Side-chain choices for a nanobody against the archaeal protein DRP10_00920

The chemical problem at this site was that greasy and charged groups sat side by side. Target loops presented phenylalanines and a leucine next to an arginine and a lysine, while nearby helices carried glutamates. A binder had to cover the nonpolar surface without stranding those charges. The target was DRP10_00920 from a Candidatus Aenigmatarchaeota archaeon, possibly just one domain of the protein, and the binder was a nanobody (VHH). All structures and effects described here were computed, and no binding measurements contributed.

Target sequence: MMNLNLAEGRYLVKLARDSISYYLKNLVPPPAPKTKFPNLLEKRGVFCTLLTYPENKLRGCIGLIAPEKSLINATIEASCSATQDPRFFPLEESELNKIIIELTILSEMQRILVYEPRDYLKEIKIGKDGLYLKYHYNSGIFLPQVPIEQRWDVKTYLSELCLKAGLTEDSWITKPVQLYKFQAQIFSEAEPNGEVFERKLSI

Starting nanobody: EVQLVESGGGLVQTGDSLRLSCAASGSISSNSFMAWFRQAPGKQRELVARVDSDGDTDYADFAKVRFTISRDTAKQTVYLQMSSLRPEDTAVYYCAVWNASYEYWGQGTQVTVSS

Co-folded model of the target and the binder:
Amino acid sequence: MMNLNLAEGRYLVKLARDSISYYLKNLVPPPAPKTKFPNLLEKRGVFCTLLTYPENKLRGCIGLIAPEKSLINATIEASCSATQDPRFFPLEESELNKIIIELTILSEMQRILVYEPRDYLKEIKIGKDGLYLKYHYNSGIFLPQVPIEQRWDVKTYLSELCLKAGLTEDSWITKPVQLYKFQAQIFSEAEPNGEVFERKLSI
Amino acid sequence: EVQLVESGGGLVQTGDSLRLSCAASGSISSNSFMAWFRQAPGKQRELVARVDSDGDTDYADFAKVRFTISRDTAKQTVYLQMSSLRPEDTAVYYCAVWNASYEYWGQGTQVTVSS
């Protein structure tokens, strides 16, 4: 699984914007286009984040963690779904020139295997690792930017992940959880329908 | 752990007013949204009103004239002032808080409006 180059990232962000525009007019997702980028046909997780511009406030965020579909199709679904994030009123067509789109492209999930739970603290790097936790029917995920934005240390990151999964904050110590780490590439519009750049996470 | 506790629900008559409140225990981030949702019997939960950390508000069409959302950032509390209540407003009202990182929900408070 290879990192995307900027041309591939720009293509996906443009696809997300076009998919949203199509969806808001037709109330169905557009058909998948043909692409000359073979990396975009691979199955990969993606989150689509909509932010108000210029205020940079969350307007919607929906993602597919491990889809059974290509990155092209996952991007179409995630972007259309982000306009219908139930925590917000549905996105209006008149808002399209007042938002920016950010795509977070997930790497393959890597199971974190440790001898004892305290060793999780050594395997997780703030600013690099997103986390995905499973335990029975409970699950939760945080993207790599989240602990930076929240200014969490690793212990807090794990505790908050357990809470997001519907578990107690100490479940990463007390229960046999399945904990995964992953990395992400983030491609963002600089302004509505504008230049796309890869955003780097910084501590 | 953040817990959200709603209060102020009850049985009222058409035309009455109610003020719902919801306090968050535990620390919520400065960029959190706070909101009220409602769920009438047999219907999907729907957003009633939302307020961000800067005090900007947004309302469902049915709520724009009759309801006012506000928040007290120091008390980590959100309010919903409901006026001119109608039987259609009968629902369980839920408080929620979220940002990009987390989402918490209250247990809900019943509002029943009789004729």

Numbering runs sequentially along each chain and follows no antibody scheme. In the starting model, the binder's Phe33, Leu47, Arg50, Asp58, Ala60 and Trp98 lay against a patch formed by the target's Leu58, Arg87, Phe88 and Phe89. The binder's Asp52, Asp54 and Asp56 formed salt bridges with target Lys57, and its Glu103 paired with target Arg87. Each variant was made from, and compared with, the parent sequence, meaning the best design up to that point.

1. Asp58→Ser, in the binder's CDR2, left predicted binding essentially unchanged. The aspartate had rested against target Phe89, and the serine did the same. That contact apparently needed neither the negative charge nor the extra length of aspartate. With nothing gained, the parent sequence stayed as it was.

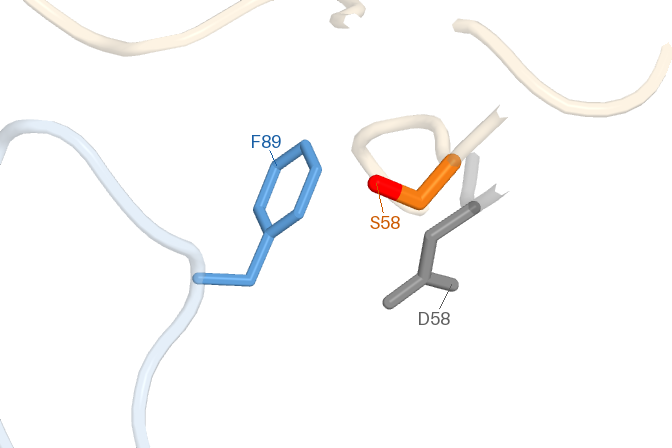
Binder Asp58→Ser beside target Phe89, with the old side chain in gray, the new one in orange and target residues in blue. Here and below, any dashes link polar atoms that lie close in one sampled model; the text counts only contacts that most of the models share.

2. Phe33→Trp, in CDR1, greatly reduced predicted binding. The phenylalanine had packed against the target's Leu58 and Phe88, whereas the tryptophan variant could not be placed on the target with confidence. The larger indole may have overfilled the space, although no reliable structure was available to show a clash. Phe33 was kept.

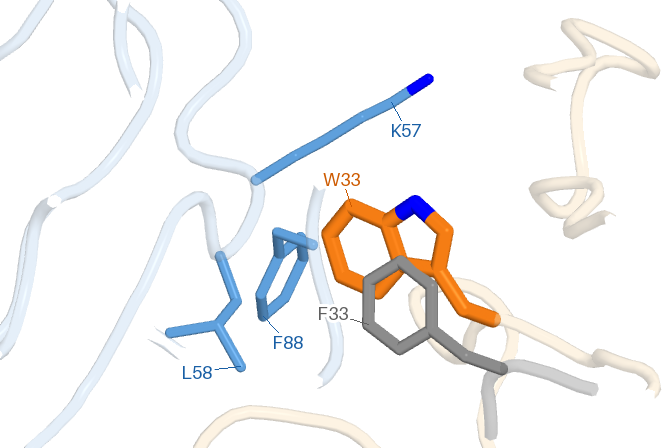
Binder Phe33→Trp, shown with target Lys57, Leu58 and Phe88.

3. With Asn99→Leu in CDR3, the design came out far behind in the prediction. The asparagine had only grazed the target's Leu58, Arg87 and Gln150, yet replacing it left no dependable binding geometry. Such light contacts did not explain so large a loss. One possibility was that the amide helped shape CDR3 through hydrogen bonds that leucine could not make. The substitution was dropped.

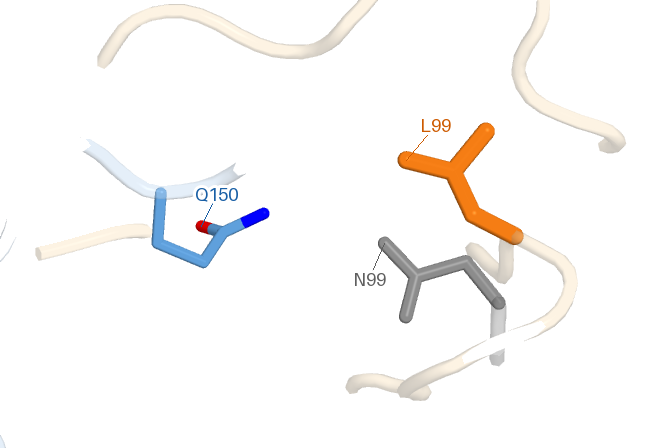
Binder Asn99→Leu near target Gln150.

4. The predicted effect of Tyr59→Phe, in CDR2, was neutral. Both rings made only glancing contact with target Phe89. The substitution removed just the hydroxyl, which seemed to contribute little at this peripheral position, and the parent sequence retained its tyrosine.

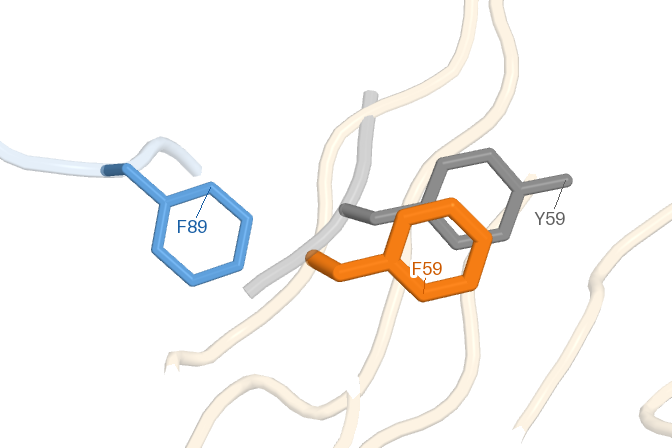
Binder Tyr59→Phe next to target Phe89.

5. Phe33→Leu gave a predicted binder about equal to the parent sequence. Leucine still packed against target Phe88 but lost the phenylalanine's contact with target Leu58, while the binder's Asp54 gained packing against target Lys57. An aromatic ring therefore appeared dispensable at this CDR1 position. The substitution was not carried forward.

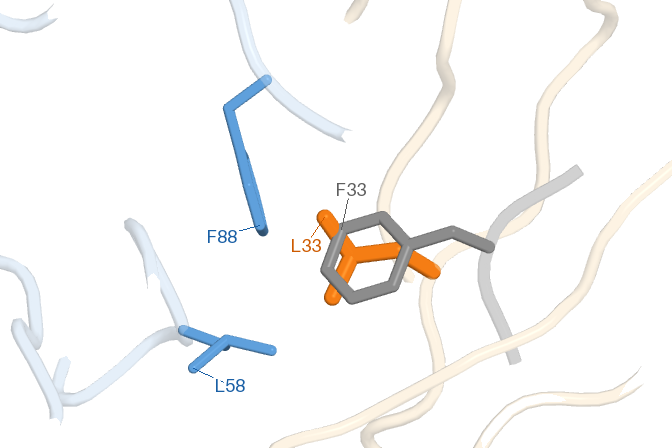
Binder Phe33→Leu, shown with target Leu58 and Phe88.

6. Trp98→Gln, in CDR3, made a poorer predicted binder. Tryptophan had lain against both Arg87 and Phe88 of the target. Glutamine kept only the arginine contact, and the binder's Phe33 also lost its packing on Phe88. An aromatic face can accommodate both a guanidinium group and another ring, so a flexible polar chain was probably an inadequate replacement. Trp98 stayed.

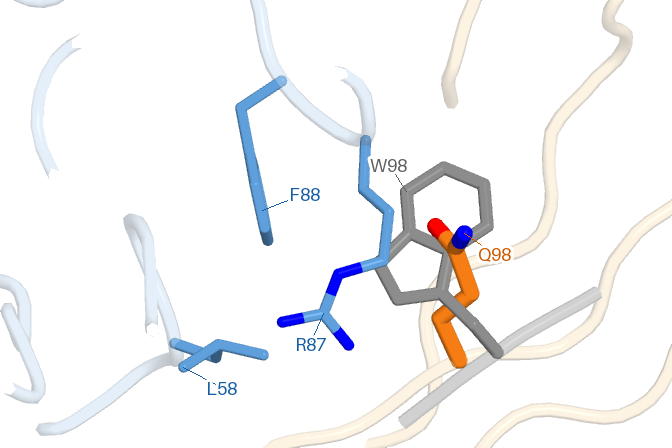
Binder Trp98→Gln among target Leu58, Arg87 and Phe88.

7. Predicted binding was reduced by Asp58→Asn in CDR2. The asparagine packed on target Phe89 just as the aspartate had, so the contacts offered no explanation. Loss of charge alone was not a sufficient reason either, because the uncharged serine had been tolerated here. The parent sequence kept Asp58.

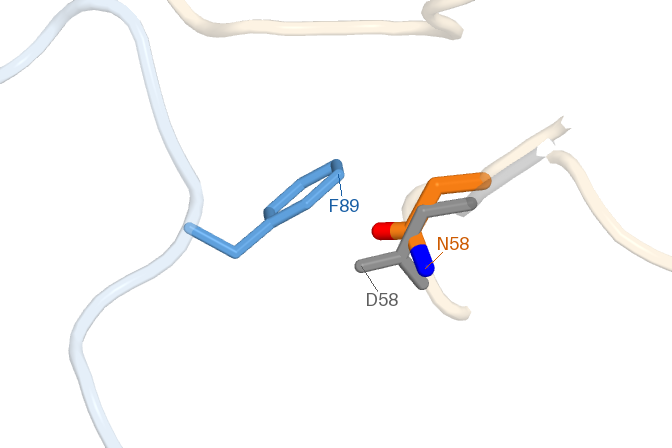
Binder Asp58→Asn beside target Phe89.

8. Asn99→Asp had a strongly negative predicted effect. The asparagine's faint contacts with target Leu58, Arg87 and Gln150 gave way to a complex with no trustworthy arrangement. Aspartate has nearly the same shape, and a nearby arginine might have seemed a natural partner for it. Like leucine, however, it lacks a side-chain hydrogen-bond donor, which fitted the idea that the amide itself mattered. Asn99 was retained.

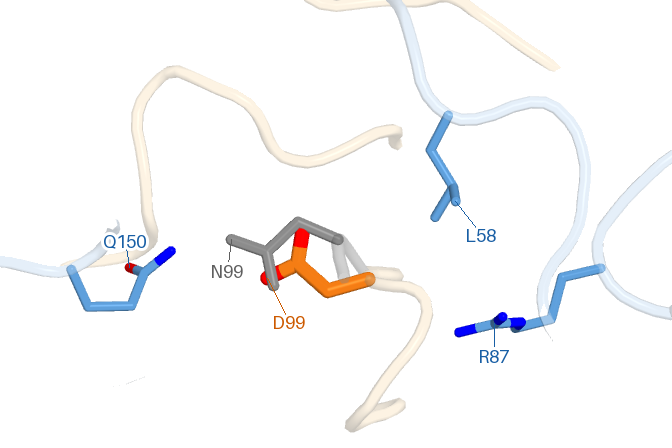
Binder Asn99→Asp with target Leu58, Arg87 and Gln150, the variant being overlaid on the earlier design's pose.

9. Trp98→Phe improved predicted binding. The phenylalanine packed against target Arg87 and Phe88, the same partners the tryptophan had. Taken with the glutamine variant, this suggested that the position wanted an aromatic face and did not need the indole. The smaller ring may have fitted more comfortably, though the contacts did not show why it was preferred. This variant became the parent sequence.

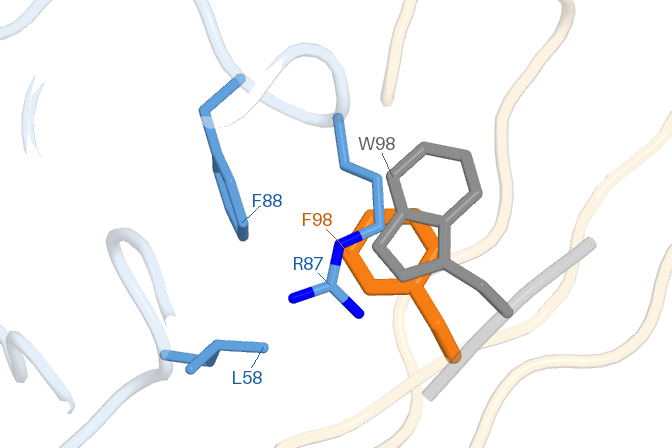
Binder Trp98→Phe among target Leu58, Arg87 and Phe88.

10. Asn99→Asp, now on the Phe98 background, was inferior in the prediction. The asparagine had brushed target Leu58 and Arg87, while the aspartate held no consistent contact. Other binder residues lost partners too: Phe37 came off target Arg87, Phe98 came off target Phe88, and Ser101 lost its hydrogen bond to target Glu149. These scattered losses suggested that Asn99 helped position its neighbours. The parent sequence kept Phe98 and Asn99.

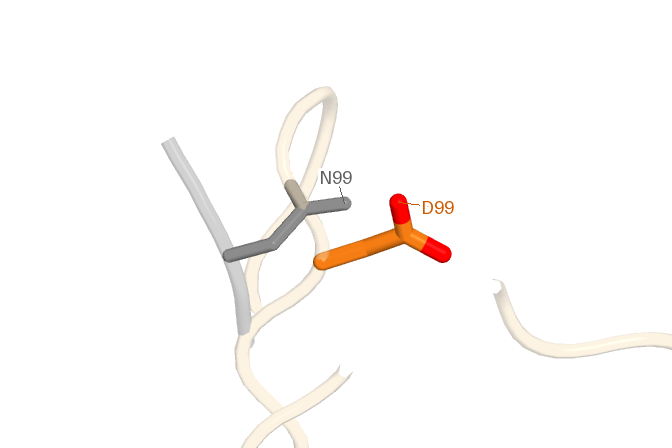
Binder Asn99→Asp, with the old binder overlaid on the new pose and no target residue near enough to be drawn.

11. Ser101→Phe, in CDR3, made no appreciable difference to predicted binding. The serine had been hydrogen-bonded to target Glu149. Phenylalanine instead packed against the target's Gln145, Val146 and Glu149 and made a backbone hydrogen bond with its Lys164, and the binder's Asn99 gained a backbone hydrogen bond with target Arg87. The new contacts may only have offset the lost polar one. Ser101 remained.

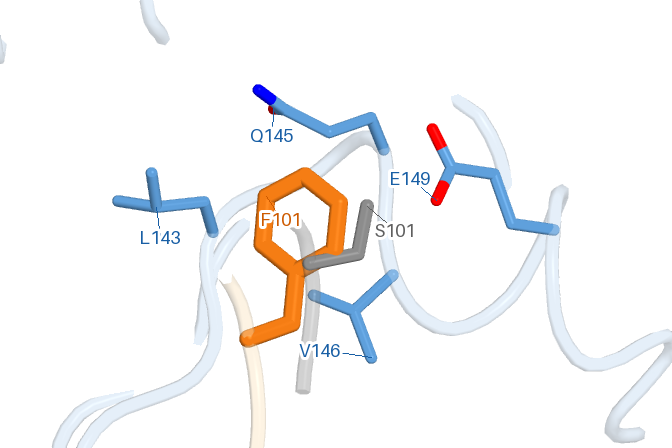
Binder Ser101→Phe, shown with target Leu143, Gln145, Val146 and Glu149.

12. For Phe33→Val, the predicted effect was negative. In this parent sequence, Phe33 packed against the target's Lys57, Leu58 and Phe88, and valine maintained none of those contacts. New packing between the binder's Glu1 and target Leu163 did not compensate. Valine branches close to the backbone and may have sat awkwardly in CDR1, but that was only an inference. The substitution was discarded.

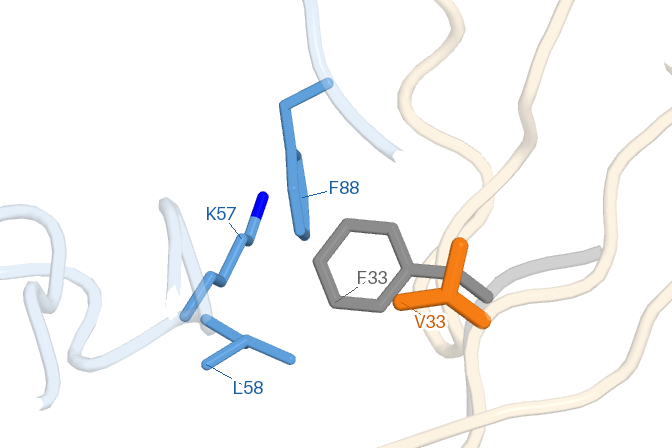
Binder Phe33→Val, shown with target Lys57, Leu58 and Phe88.

13. Tyr104→Glu, in CDR3, came out behind in the prediction. The tyrosine, hydrogen-bonded to target Glu160 in the starting model, only skimmed target Trp152 in this parent sequence. The glutamate put a negative charge close to Glu160, so repulsion between the carboxylates was the likely cost. Tyr104 was kept.

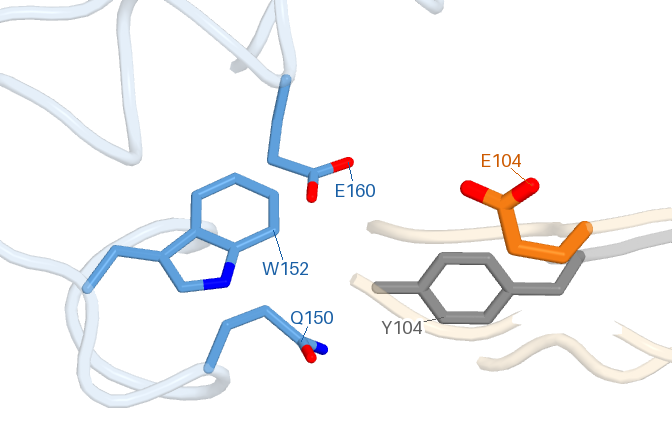
Binder Tyr104→Glu near target Gln150, Trp152 and Glu160.

14. After Phe33→Ser, predicted binding was about unchanged. Serine gave up the ring's packing on target Lys57, Leu58 and Phe88 and formed no lasting contact of its own. Valine had lost the same contacts and fared worse, so missing packing could not by itself explain that earlier result. A small polar group may simply have been easier to accommodate. The parent sequence was not replaced.

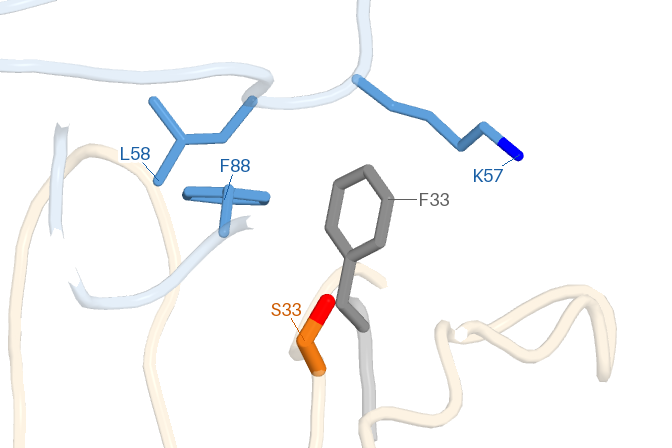
Binder Phe33→Ser, shown with target Lys57, Leu58 and Phe88.

15. Phe33→Asn produced a better predicted binder. Where phenylalanine had packed on target Lys57, Leu58 and Phe88, asparagine made only slight contact with Phe88, so the gain did not come from any evident new interaction. A modest, polar side chain without branching next to the backbone may have suited the loop or let its neighbours settle, but the contacts left the reason open. The new parent sequence carried Asn33 together with Phe98.

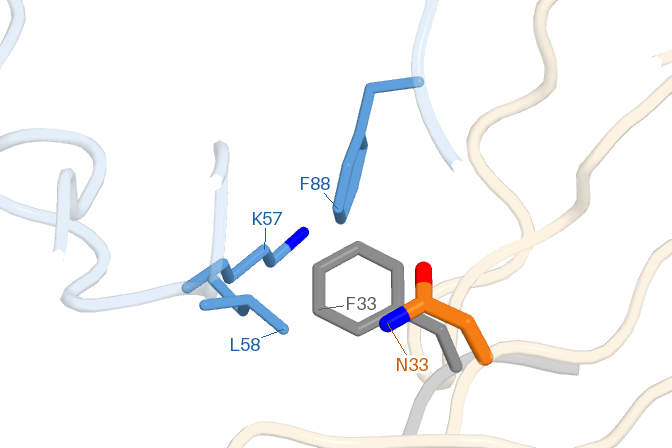
Binder Phe33→Asn, shown with target Lys57, Leu58 and Phe88.

16. Ser101→Phe, repeated with Asn33 present, came out level in the prediction. Serine had packed on target Val146 and hydrogen-bonded to target Glu149, whereas phenylalanine packed against both without that bond. As before, polar and nonpolar contact seemed roughly interchangeable here, and the serine stayed.

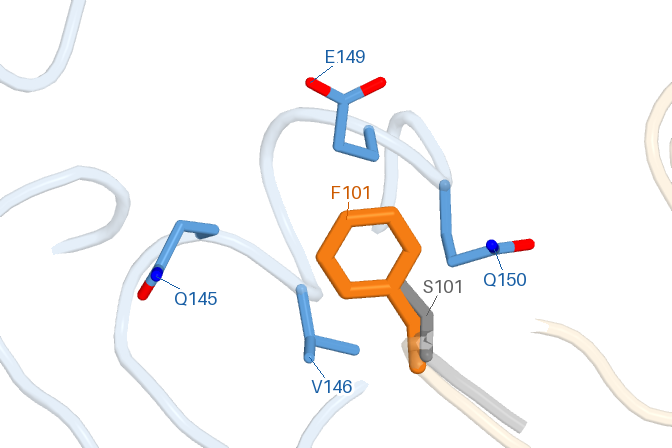
Binder Ser101→Phe beside target Gln145, Val146, Glu149 and Gln150.

17. Asp56→Asn, in CDR2, neither improved nor reduced predicted binding to any clear degree. The salt bridge with target Lys57 dwindled to a marginal contact. The binder's Asp52 and Asp54 were still available to that lysine, which probably made this charge redundant. The parent sequence retained Asp56.

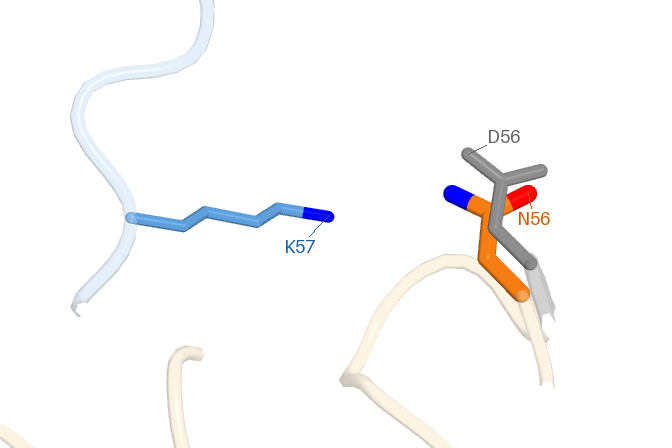
Binder Asp56→Asn next to target Lys57.

18. Ser101→Trp was about as good a predicted binder as the parent sequence. Like serine, tryptophan packed on target Val146 and hydrogen-bonded to target Glu149. It also reached the target's Leu143 and Gln145 and made a backbone hydrogen bond with its Lys164. There was evidently room for a large ring, but the added contact brought no predicted benefit, and Ser101 was kept.

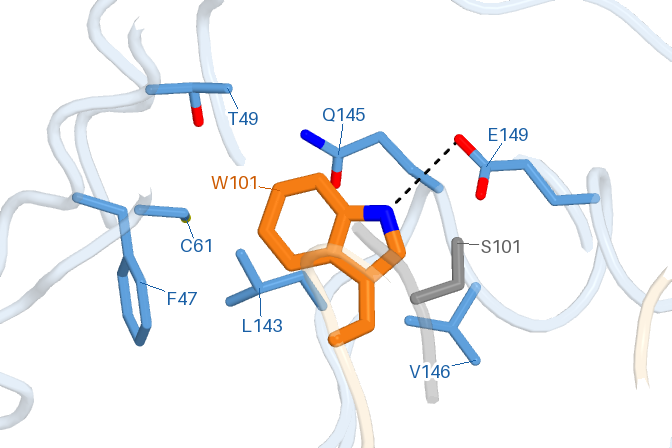
Binder Ser101→Trp, shown with target Phe47, Thr49, Cys61, Leu143, Gln145, Val146 and Glu149.

The best design overall was variant 15, which differed from the start by Trp98→Phe and Phe33→Asn. It came out far ahead of the starting nanobody in the prediction, although its modelled interface was only moderately confident.

Final sequence: EVQLVESGGGLVQTGDSLRLSCAASGSISSNSNMAWFRQAPGKQRELVARVDSDGDTDYADFAKVRFTISRDTAKQTVYLQMSSLRPEDTAVYYCAVFNASYEYWGQGTQVTVSS

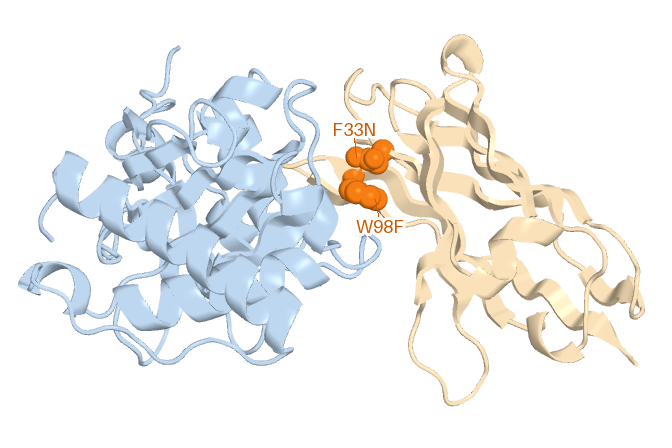
The whole final complex, with the target in pale blue, the binder in pale orange and the side chains that differ from the start as orange spheres.

What the predictions favored was, above all, well-fitted cover for the target's Arg87, Phe88 and Phe89. An aromatic residue at binder position 98 served Arg87 and Phe88, with phenylalanine ahead of tryptophan and glutamine behind it. The binder's Phe37, Leu47, Arg50, Asp58 and Ala60 completed that cover, and its Glu103 paired with Arg87. Of these, only position 58 was varied, accepting serine but not asparagine. Target Lys57 was met by the acidic CDR2 residues Asp52, Asp54 and Asp56, of which Asp56 could be neutralized without predicted cost. In CDR3, the binder's Ala100 and Tyr102 lay against target Leu58 and Gln150, respectively, and were not tested.

The predictions also favored asparagine at binder positions 33 and 99, despite how little either touched the target. Position 101, facing target Val146 and Glu149, tolerated aromatic rings but did just as well with serine. The things to avoid were tryptophan or valine at 33, leucine or aspartate at 99, and a negative charge at 104 beside target Glu160.